The binder covers a surface of the Mss4-like protein from Agaricales that is made mostly of loops, with a few strand residues among them. Proline, methionine and phenylalanine provide nonpolar patches there, alongside charged side chains and backbone groups available for hydrogen bonds.

Target sequence: MDLTNHDETQGQDLHGQLGASLWDALKAAPRSRPLSRKLSTFAGGITEVTVIDDQQPGRSVNKYDLLCPRSECGSIILKSGVGAWVERESVQLEPADSPRHPLLPALPDPPQTTNWWLVTPSPMSFENIGFTHAVTSMGNTTEQMKLLACAECEVGPLGWCMVGGTEFWVACERVAYHL

Starting design, a 64-residue minibinder: MKLKLEEYTKEEYEELKKKNPELVELARKEIKIPYSEFVKAMKEKDLDNDIVEKLLNIWIKNRR

Predicted starting complex, target first:
Amino acid sequence: MDLTNHDETQGQDLHGQLGASLWDALKAAPRSRPLSRKLSTFAGGITEVTVIDDQQPGRSVNKYDLLCPRSECGSIILKSGVGAWVERESVQLEPADSPRHPLLPALPDPPQTTNWWLVTPSPMSFENIGFTHAVTSMGNTTEQMKLLACAECEVGPLGWCMVGGTEFWVACERVAYHL
Amino acid sequence: MKLKLEEYTKEEYEELKKKNPELVELARKEIKIPYSEFVKAMKEKDLDNDIVEKLLNIWIKNRR
């Protein structure tokens, strides 16, 4: 829902303008639009966007399709059920001297944890993803990683993977959820 | 600000094309095929992940 109409800011749950939100809802009514929300708007947090995998007890997966965080794009990044929820140590994703995109929440500094969608074993499990040049991981000169971006609009970093690896880590805070 | 997706030198691109001519041609079709169709074609070739990542970036950069 969370697409706002022409004269409103992105990501607001409620319209701040009288009448304008009703007018925009009426103009959108002939065509269903997907509702999408950021993780921070779920009062119960991560558990509202996870579900237990019936076929693998002890594994929780994304309950909803994951979308590009830019509302004007909204491309599907990953289908529901494909990403495993993992809480693990955070990783700083922004390259040196690159400012963080305003739509992407800051991630905690290690060793604090944050929530990830783990995608394995192939990049072909995504519906829409692109990869940056390899960058050196923090503090390790022999380990290199790539950053993940939306293939449609190139917003990122949405996550990371190691060069040559089979694990693709998407930050739960950096995608939208397709209700 | 957009991230810069991986770019390949002419030499790197030509080596990829020499080894995967059908997939490079498919990724660069004038009328861009759907992402899922391209992924299906790649699954038939038993590729290493690094090669898949490169081919996806070529498909992404194929703009109409």
């Amino acid at each position: 829902m969370d697409l706002t109409n022409h004269d409103e800011t992105q990501g607001q749950d409620l319209h701040g303008q009288l009448g304008a939100s009703l007018w925009d809802a009426l103009k959108a009514a002939p065509r269903s639009r997907p509702l999408s929300r950021k993780l921070s708007t779920f009062a119960g947090g991560i558990t509202e966007v996870t579900v237990i995998d019936d076929q693998q007890p002890g594994r929780s997966v994304n309950k909803y399709d994951l979308l590009c965080p830019r509302s004007e794009c909204g491309s599907i990044i990953l289908k529901s059920g494909v990403g495993a929820w993992v809480e693990r140590e955070s990783v700083q994703l922004e390259p040196a001297d690159s400012p963080r995109h305003p739509l992407l929440p800051a991630l905690p500094d290690p060793p604090q944890t944050t929530n990830w969608w783990l995608v394995t074993p192939s990049p072909m499990s995504f519906e829409n993803i692109g990869f940056t040049h390899a960058v050196t991981s923090m503090g390790n000169t022999t380990e290199q990683m790539k950053l993940l971006a939306c293939a449609e609009c190139e917003v990122g970093p949405l996550g990371w993977c190691m060069v040559g690896g089979t694990e693709f880590w998407v930050a739960c805070e950096r995608v939208a959820y397709h209700l | 600000m957009k991230l810069k997706l991986e770019e390949y030198t002419k030499e790197e691109y030509e080596e990829l094309k020499k080894k995967n001519p059908e997939l490079v041609e498919l990724a660069r079709k004038e009328i861009k095929i759907p992402y899922s169709e391209f992924v299906k074609a790649m699954k038939e070739k038993d590729l290493d992940n690094d090669i898949v990542e490169k081919l996806l970036n070529i498909w992404i950069k194929n703009r109409r």

All structures and outcomes here are model predictions, untested by experiment. Each variant is made from the incumbent, the best design so far, and compared with it.

Problem: Binder Leu5, in a loop, rests against target Gly130, Phe131 and Glu154. What does L5K do?

Solution: Predicted binding is reduced, and Leu5 stays. The lysine forms a salt bridge with target Glu154 and a backbone hydrogen bond to His133, but leaves Gly130 and Phe131. Binder Leu3 also loses its backbone bond to target Glu154. The new polar contacts apparently cannot repay these losses.

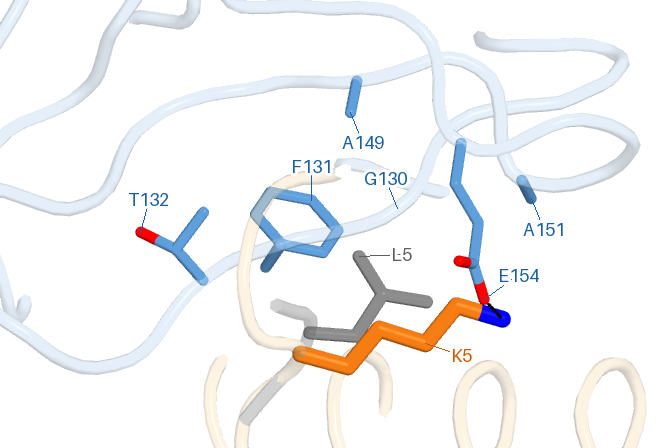
L5K near target Gly130, Phe131 and Glu154, with the old side chain gray, the new one orange and target residues blue. The close-ups each come from a single predicted structure, whose polar contacts are dashed; the text counts only contacts that most of the models share.

Problem: Tyr35, on binder helix 3, touches target Glu127 and Asn128. How does Y35F, which removes its hydroxyl, fare?

Solution: It comes out behind in the prediction and is dropped. Phenylalanine still meets target Glu127 but not Asn128, suggesting that the hydroxyl helps the ring settle against this polar loop.

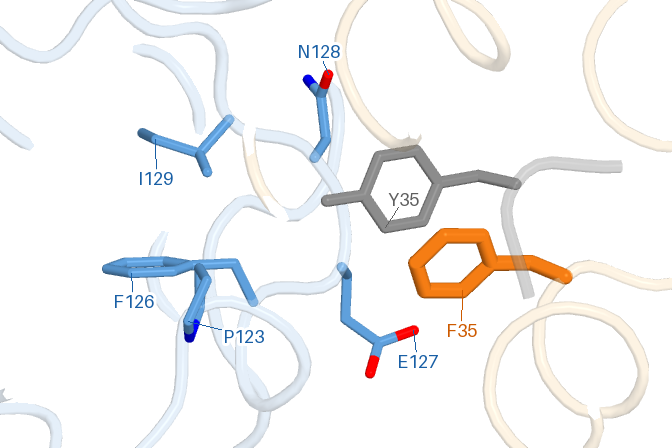
Y35F beside target Phe126, Glu127 and Asn128.

Problem: Glu53, on binder helix 4, lies against target Pro123 and Phe131 and forms a salt bridge with Lys146. What follows from E53D?

Solution: The edit is predicted to be severely damaging, so Glu53 remains. The variant cannot be placed reliably on the target. Aspartate keeps the charge but is one carbon shorter, so reach probably matters here.

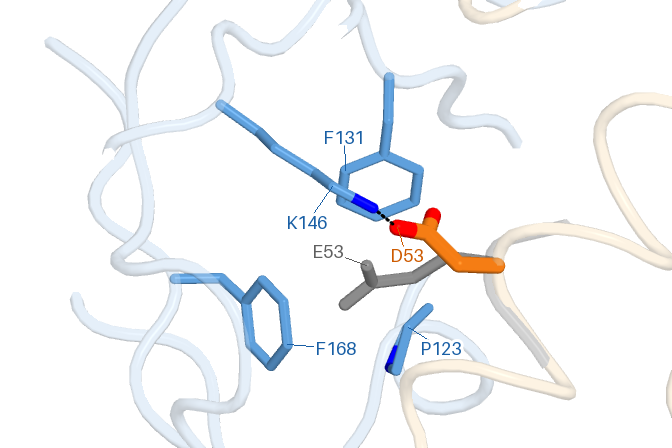
E53D among target Pro123, Phe131 and Lys146.

Problem: Y35S replaces the binder ring that touches target Glu127 and Asn128 with a small polar side chain. What is the effect?

Solution: It is expected to reduce affinity sharply and is discarded. Serine hydrogen-bonds to the backbone of target Glu127, but the ring's packing is gone, as is the salt bridge from binder Asp50 to target Lys146. A hydroxyl alone seems a poor substitute for tyrosine.

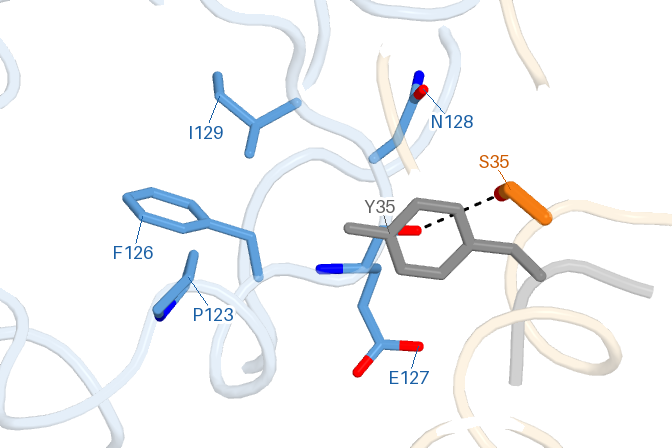
Y35S next to target Glu127, Asn128 and Ile129.

Problem: Binder loop residue Leu3 nestles among target Thr132, Ala149, Gly156 and Pro157, and bonds backbone to backbone with Glu154. How does its isomer do in L3I?

Solution: Predicted binding is improved, and this variant becomes the incumbent. Ile3 keeps those contacts and adds target Leu147, while binder Met1 now meets target His101. Branching closer to the backbone may fit the site better or favor an extended chain.

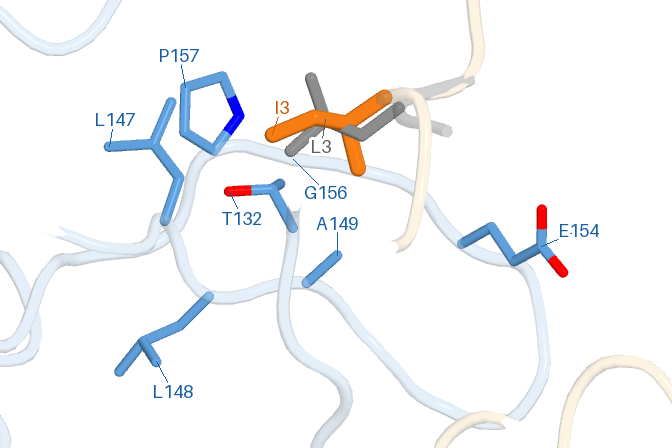
L3I among target Thr132, Leu147, Ala149 and Pro157.

Problem: Asn49, on binder helix 4, hydrogen-bonds to the backbone of target Pro121 and Gly165 and touches Pro123. The binder's terminal Arg64 only grazes target Glu152. What comes of N49L+R64S?

Solution: The pair falls far behind in the prediction and is not kept. Leu49 lies against target Ser122 and Pro123 without the hydrogen bonds, and Ser64 makes no lasting contact. Binder Ile3 and Tyr35 lose contacts too. Removing the asparagine's bonds is the likelier cause, though the edits are not separated.

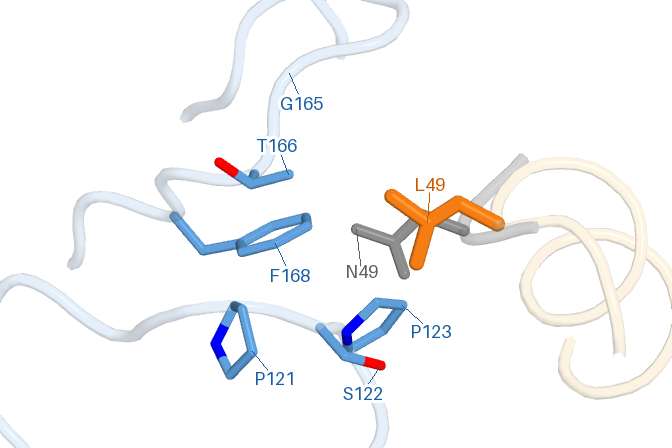
N49L beside target Pro121, Ser122, Pro123 and Gly165.

Problem: Binder Tyr8, in a loop, has no persistent target contact, while Val39 on helix 3 touches target Met124. What does Y8F+V39I bring?

Solution: The variant is predicted to be damaging, and the incumbent stands. Phe8 remains unengaged and Ile39 still meets target Met124. Other contacts shift both ways: binder Leu56 gains target Pro123, for example, and binder Ile3 loses target Leu147. Nothing here clearly explains the result or singles out either edit.

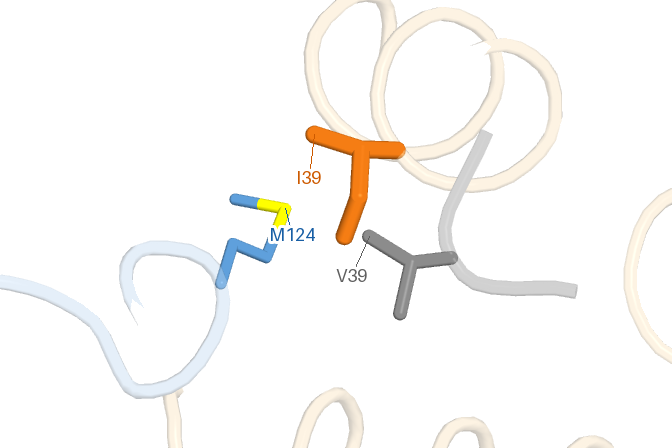
V39I against target Met124.

Problem: Ile60, on binder helix 4, touches target Ala151 and Glu154 in the incumbent. What happens with the polar edit I60Q?

Solution: It is expected to enhance affinity and is carried forward with L3I. Gln60 retains only target Ala151. Elsewhere, binder Leu5 gains target Ala151, binder Leu56 gains target Pro123, and binder Tyr35 trades several contacts for a hydrogen bond to the backbone of target Phe126. The benefit may come from this resettling, or from placing an amide in partly polar surroundings.

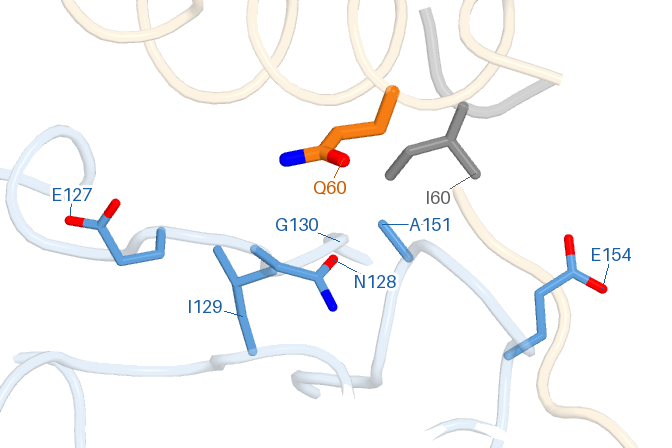
I60Q near target Asn128, Ala151 and Glu154.

Problem: Leu56, on binder helix 4, now leans on target Pro123. How does the larger side chain of L56F fare?

Solution: Predicted binding is greatly reduced, so Leu56 is retained. The ring reaches target Met124 and Ile129 as well as Pro123, but binder Asn57 stops packing against target Phe131. The extra bulk may push the helix out of its seat, even while touching more of the target.

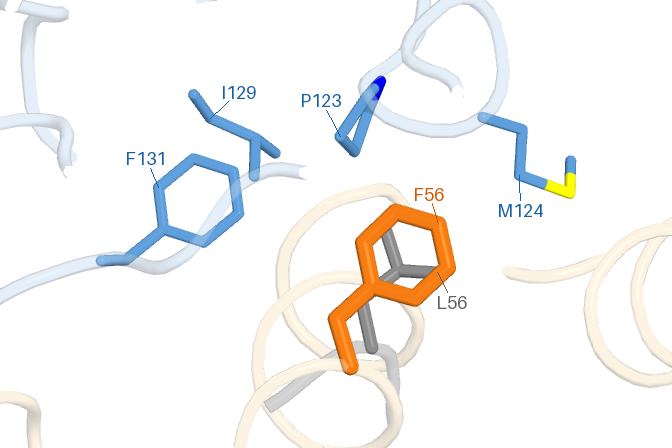
L56F among target Pro123, Met124, Ile129 and Phe131.

Problem: Val52, on the same binder helix, sits against target Pro123 and Met124. What does an added carbon do in V52L?

Solution: It is predicted to be highly damaging and is set aside. Leucine touches the same target residues, so the contacts offer no explanation. Possibly the space fits only a compact side chain.

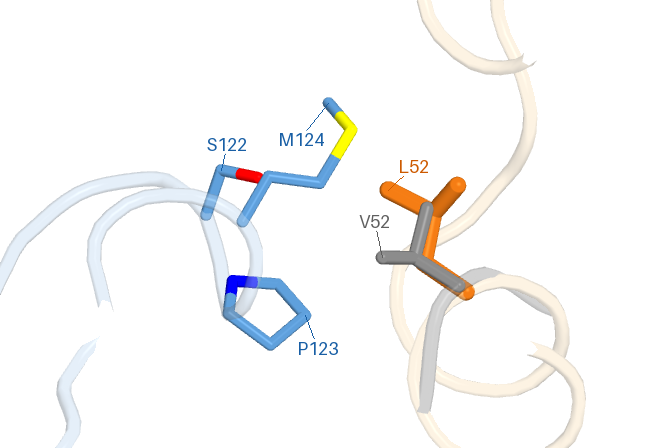
V52L beside target Ser122, Pro123 and Met124.

Problem: Binder loop residue Glu6 bonds backbone to backbone with target Phe131, touches Thr132 and His133, and forms a salt bridge with Lys146. Binder Arg64 rests on target Glu152. What results from E6D+R64M?

Solution: Predicted binding is essentially unchanged, and the incumbent stays. Asp6 keeps the backbone bond and packing, and exchanges the salt bridge for a hydrogen bond to target His133. Met64 still touches target Glu152. The salt bridge appears replaceable, although the edits could offset each other.

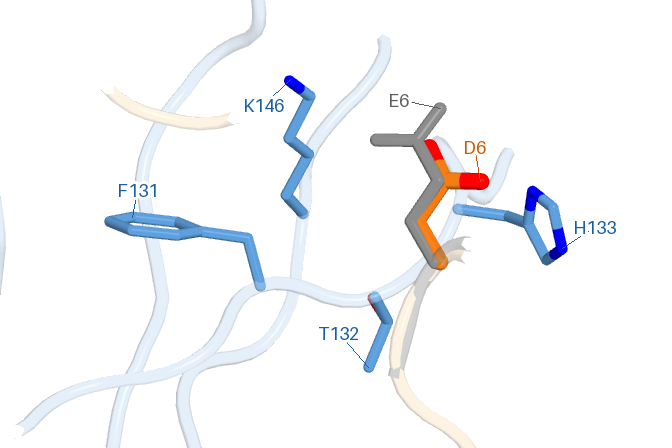
E6D alongside target Phe131, His133 and Lys146.

Problem: E6K reverses the charge of binder Glu6, which runs along target Phe131 to His133 and pairs with Lys146. How does it compare?

Solution: It is expected to reduce affinity and is not adopted. The backbone bond and the contact with target His133 survive, but the salt bridge and the Thr132 contact do not. Since the aspartate variant manages without that bridge, repulsion from target Lys146 or the lost packing is a more plausible cause.

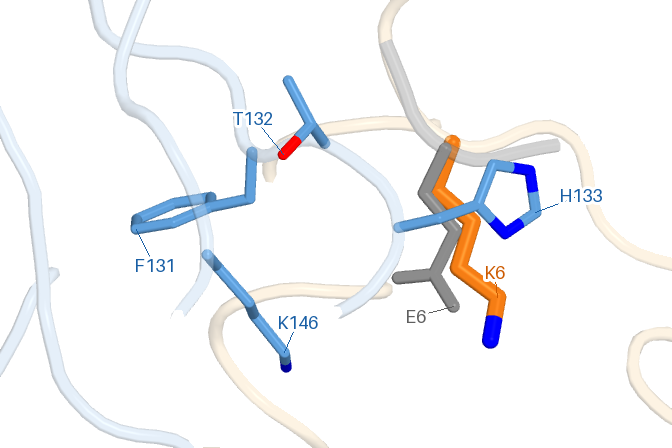
E6K near target Thr132, His133 and Lys146.

Problem: In the incumbent, binder Tyr35 hydrogen-bonds to the backbone of target Phe126 and touches Glu127. What about Y35H?

Solution: The edit is predicted to be tolerated, about level with the incumbent, which keeps Tyr35. Histidine preserves both interactions, with some contact shifts elsewhere. Taken with phenylalanine and serine, this suggests that the position needs a ring and a hydrogen-bonding group together.

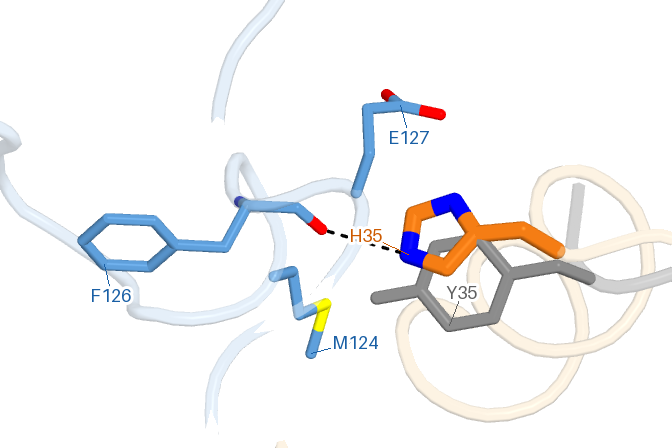
Y35H beside target Met124, Phe126 and Glu127.

Problem: Lys2, in the binder's opening loop, lies against target Glu154. What does K2S change?

Solution: The variant comes out roughly even in the prediction and is not carried forward. Serine only brushes target Cys153 and Glu154, so the lysine's length and charge seem to contribute little.

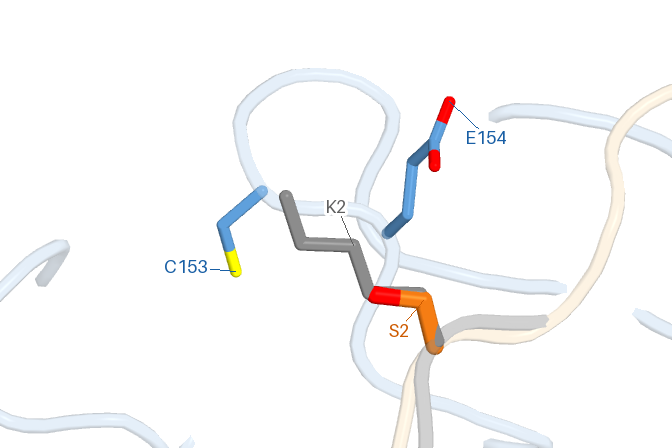
K2S next to target Cys153 and Glu154.

Problem: Binder Ile3 contacts target Thr132, Leu147, Ala149, Gly156 and Pro157, with a backbone bond to Glu154. How does the smaller side chain of I3V do?

Solution: Predicted binding is about the same, and Ile3 stays. Valine gives up only target Leu147. That contact is therefore unlikely to explain isoleucine's edge over leucine. Branching at the beta carbon, which valine shares, fits the results better.

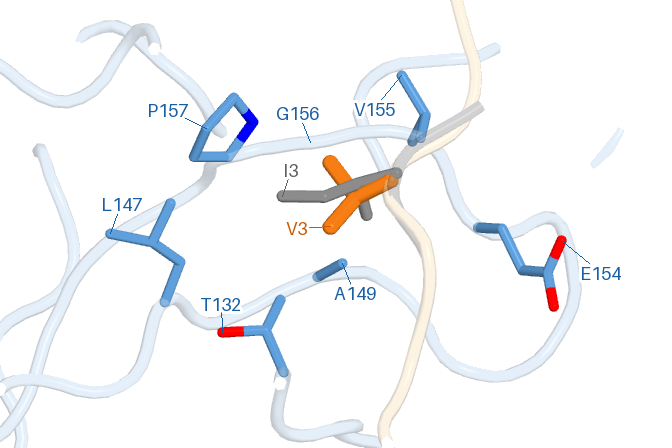
I3V among target Thr132, Leu147, Ala149 and Pro157.

Problem: Binder Asn49 bonds to the backbone of target Pro121 and Gly165, and binder Val52 touches target Pro123 and Met124. What happens when N49Q+V52L lengthens both?

Solution: The variant is expected to reduce affinity greatly and is rejected. No dependable bound arrangement emerges from which to read contacts. V52L alone is already very damaging in the prediction, so the effect of glutamine remains unknown.

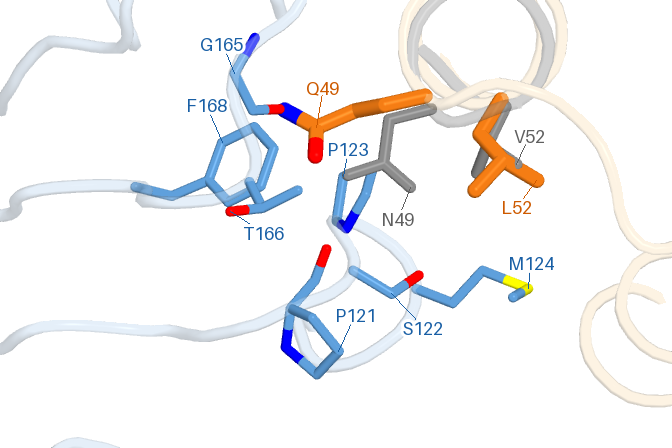
N49Q+V52L laid onto the earlier design's pose, near target Pro121, Pro123, Met124 and Gly165.

Problem: At the binder's N-terminus, Met1 touches target His101 and Pro102, and Lys2 touches target Glu154. What is the outcome of M1Q+K2G?

Solution: The pair is predicted to be advantageous and becomes the incumbent. Gln1 only skims target His101, Gly2 scarcely meets target Glu154, and binder Ile3 loses target Ala149. These thinner contacts do not explain the gain. Glycine might let the chain end relax, but neither edit can be credited alone.

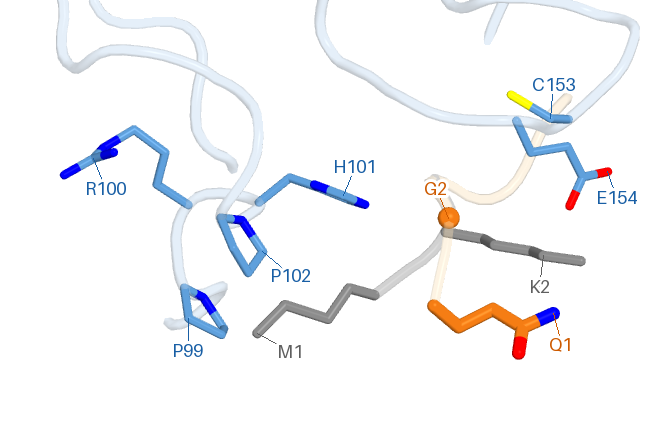
M1Q+K2G near target His101, Pro102 and Glu154.

The best design overall carries M1Q+K2G+L3I+I60Q. It comes out far ahead of the start in the prediction, with a confidently modelled interface.

Final sequence: QGIKLEEYTKEEYEELKKKNPELVELARKEIKIPYSEFVKAMKEKDLDNDIVEKLLNIWQKNRR

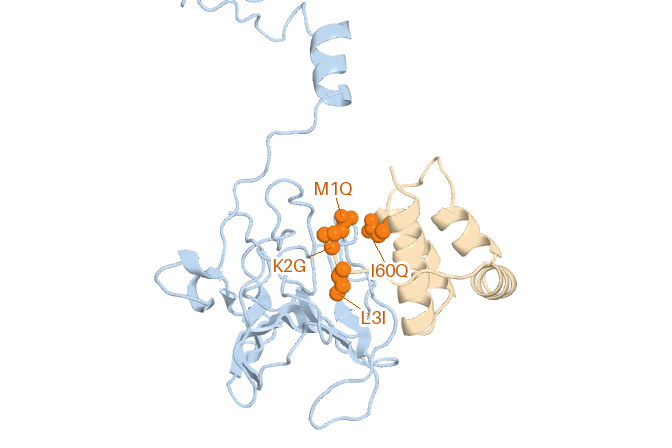
The whole final complex, with the target pale blue, the binder pale orange and side chains that differ from the start as orange spheres.

The predictions favor a binder whose opening loop bonds to the target's backbone, from binder position 3 to target Glu154 and from position 6 to target Phe131. Position 3 does best with a beta-branched nonpolar residue, isoleucine or valine. Position 5 suits leucine and position 6 an acid, and lysine is disfavored at both. Binder positions 1, 2 and 64 seem to need little from their original side chains.

On helix 4, the predictions favor a close fit around target Pro123, Met124 and Phe131. Binder Asn49 and Asn57 supply hydrogen bonds to the target's backbone, Val52 and Leu56 supply nonpolar packing, and Glu53 has the length to reach target Lys146. Glutamine is preferred to isoleucine at binder position 60. On helix 3, binder Val39, Met42 and Lys43 gather around target Met124, and position 35 calls for a ring that can hydrogen-bond, tyrosine or histidine. The changes to avoid most are enlarging binder positions 52 or 56, shortening Glu53, removing the ring at 35 and, probably, making Asn49 nonpolar.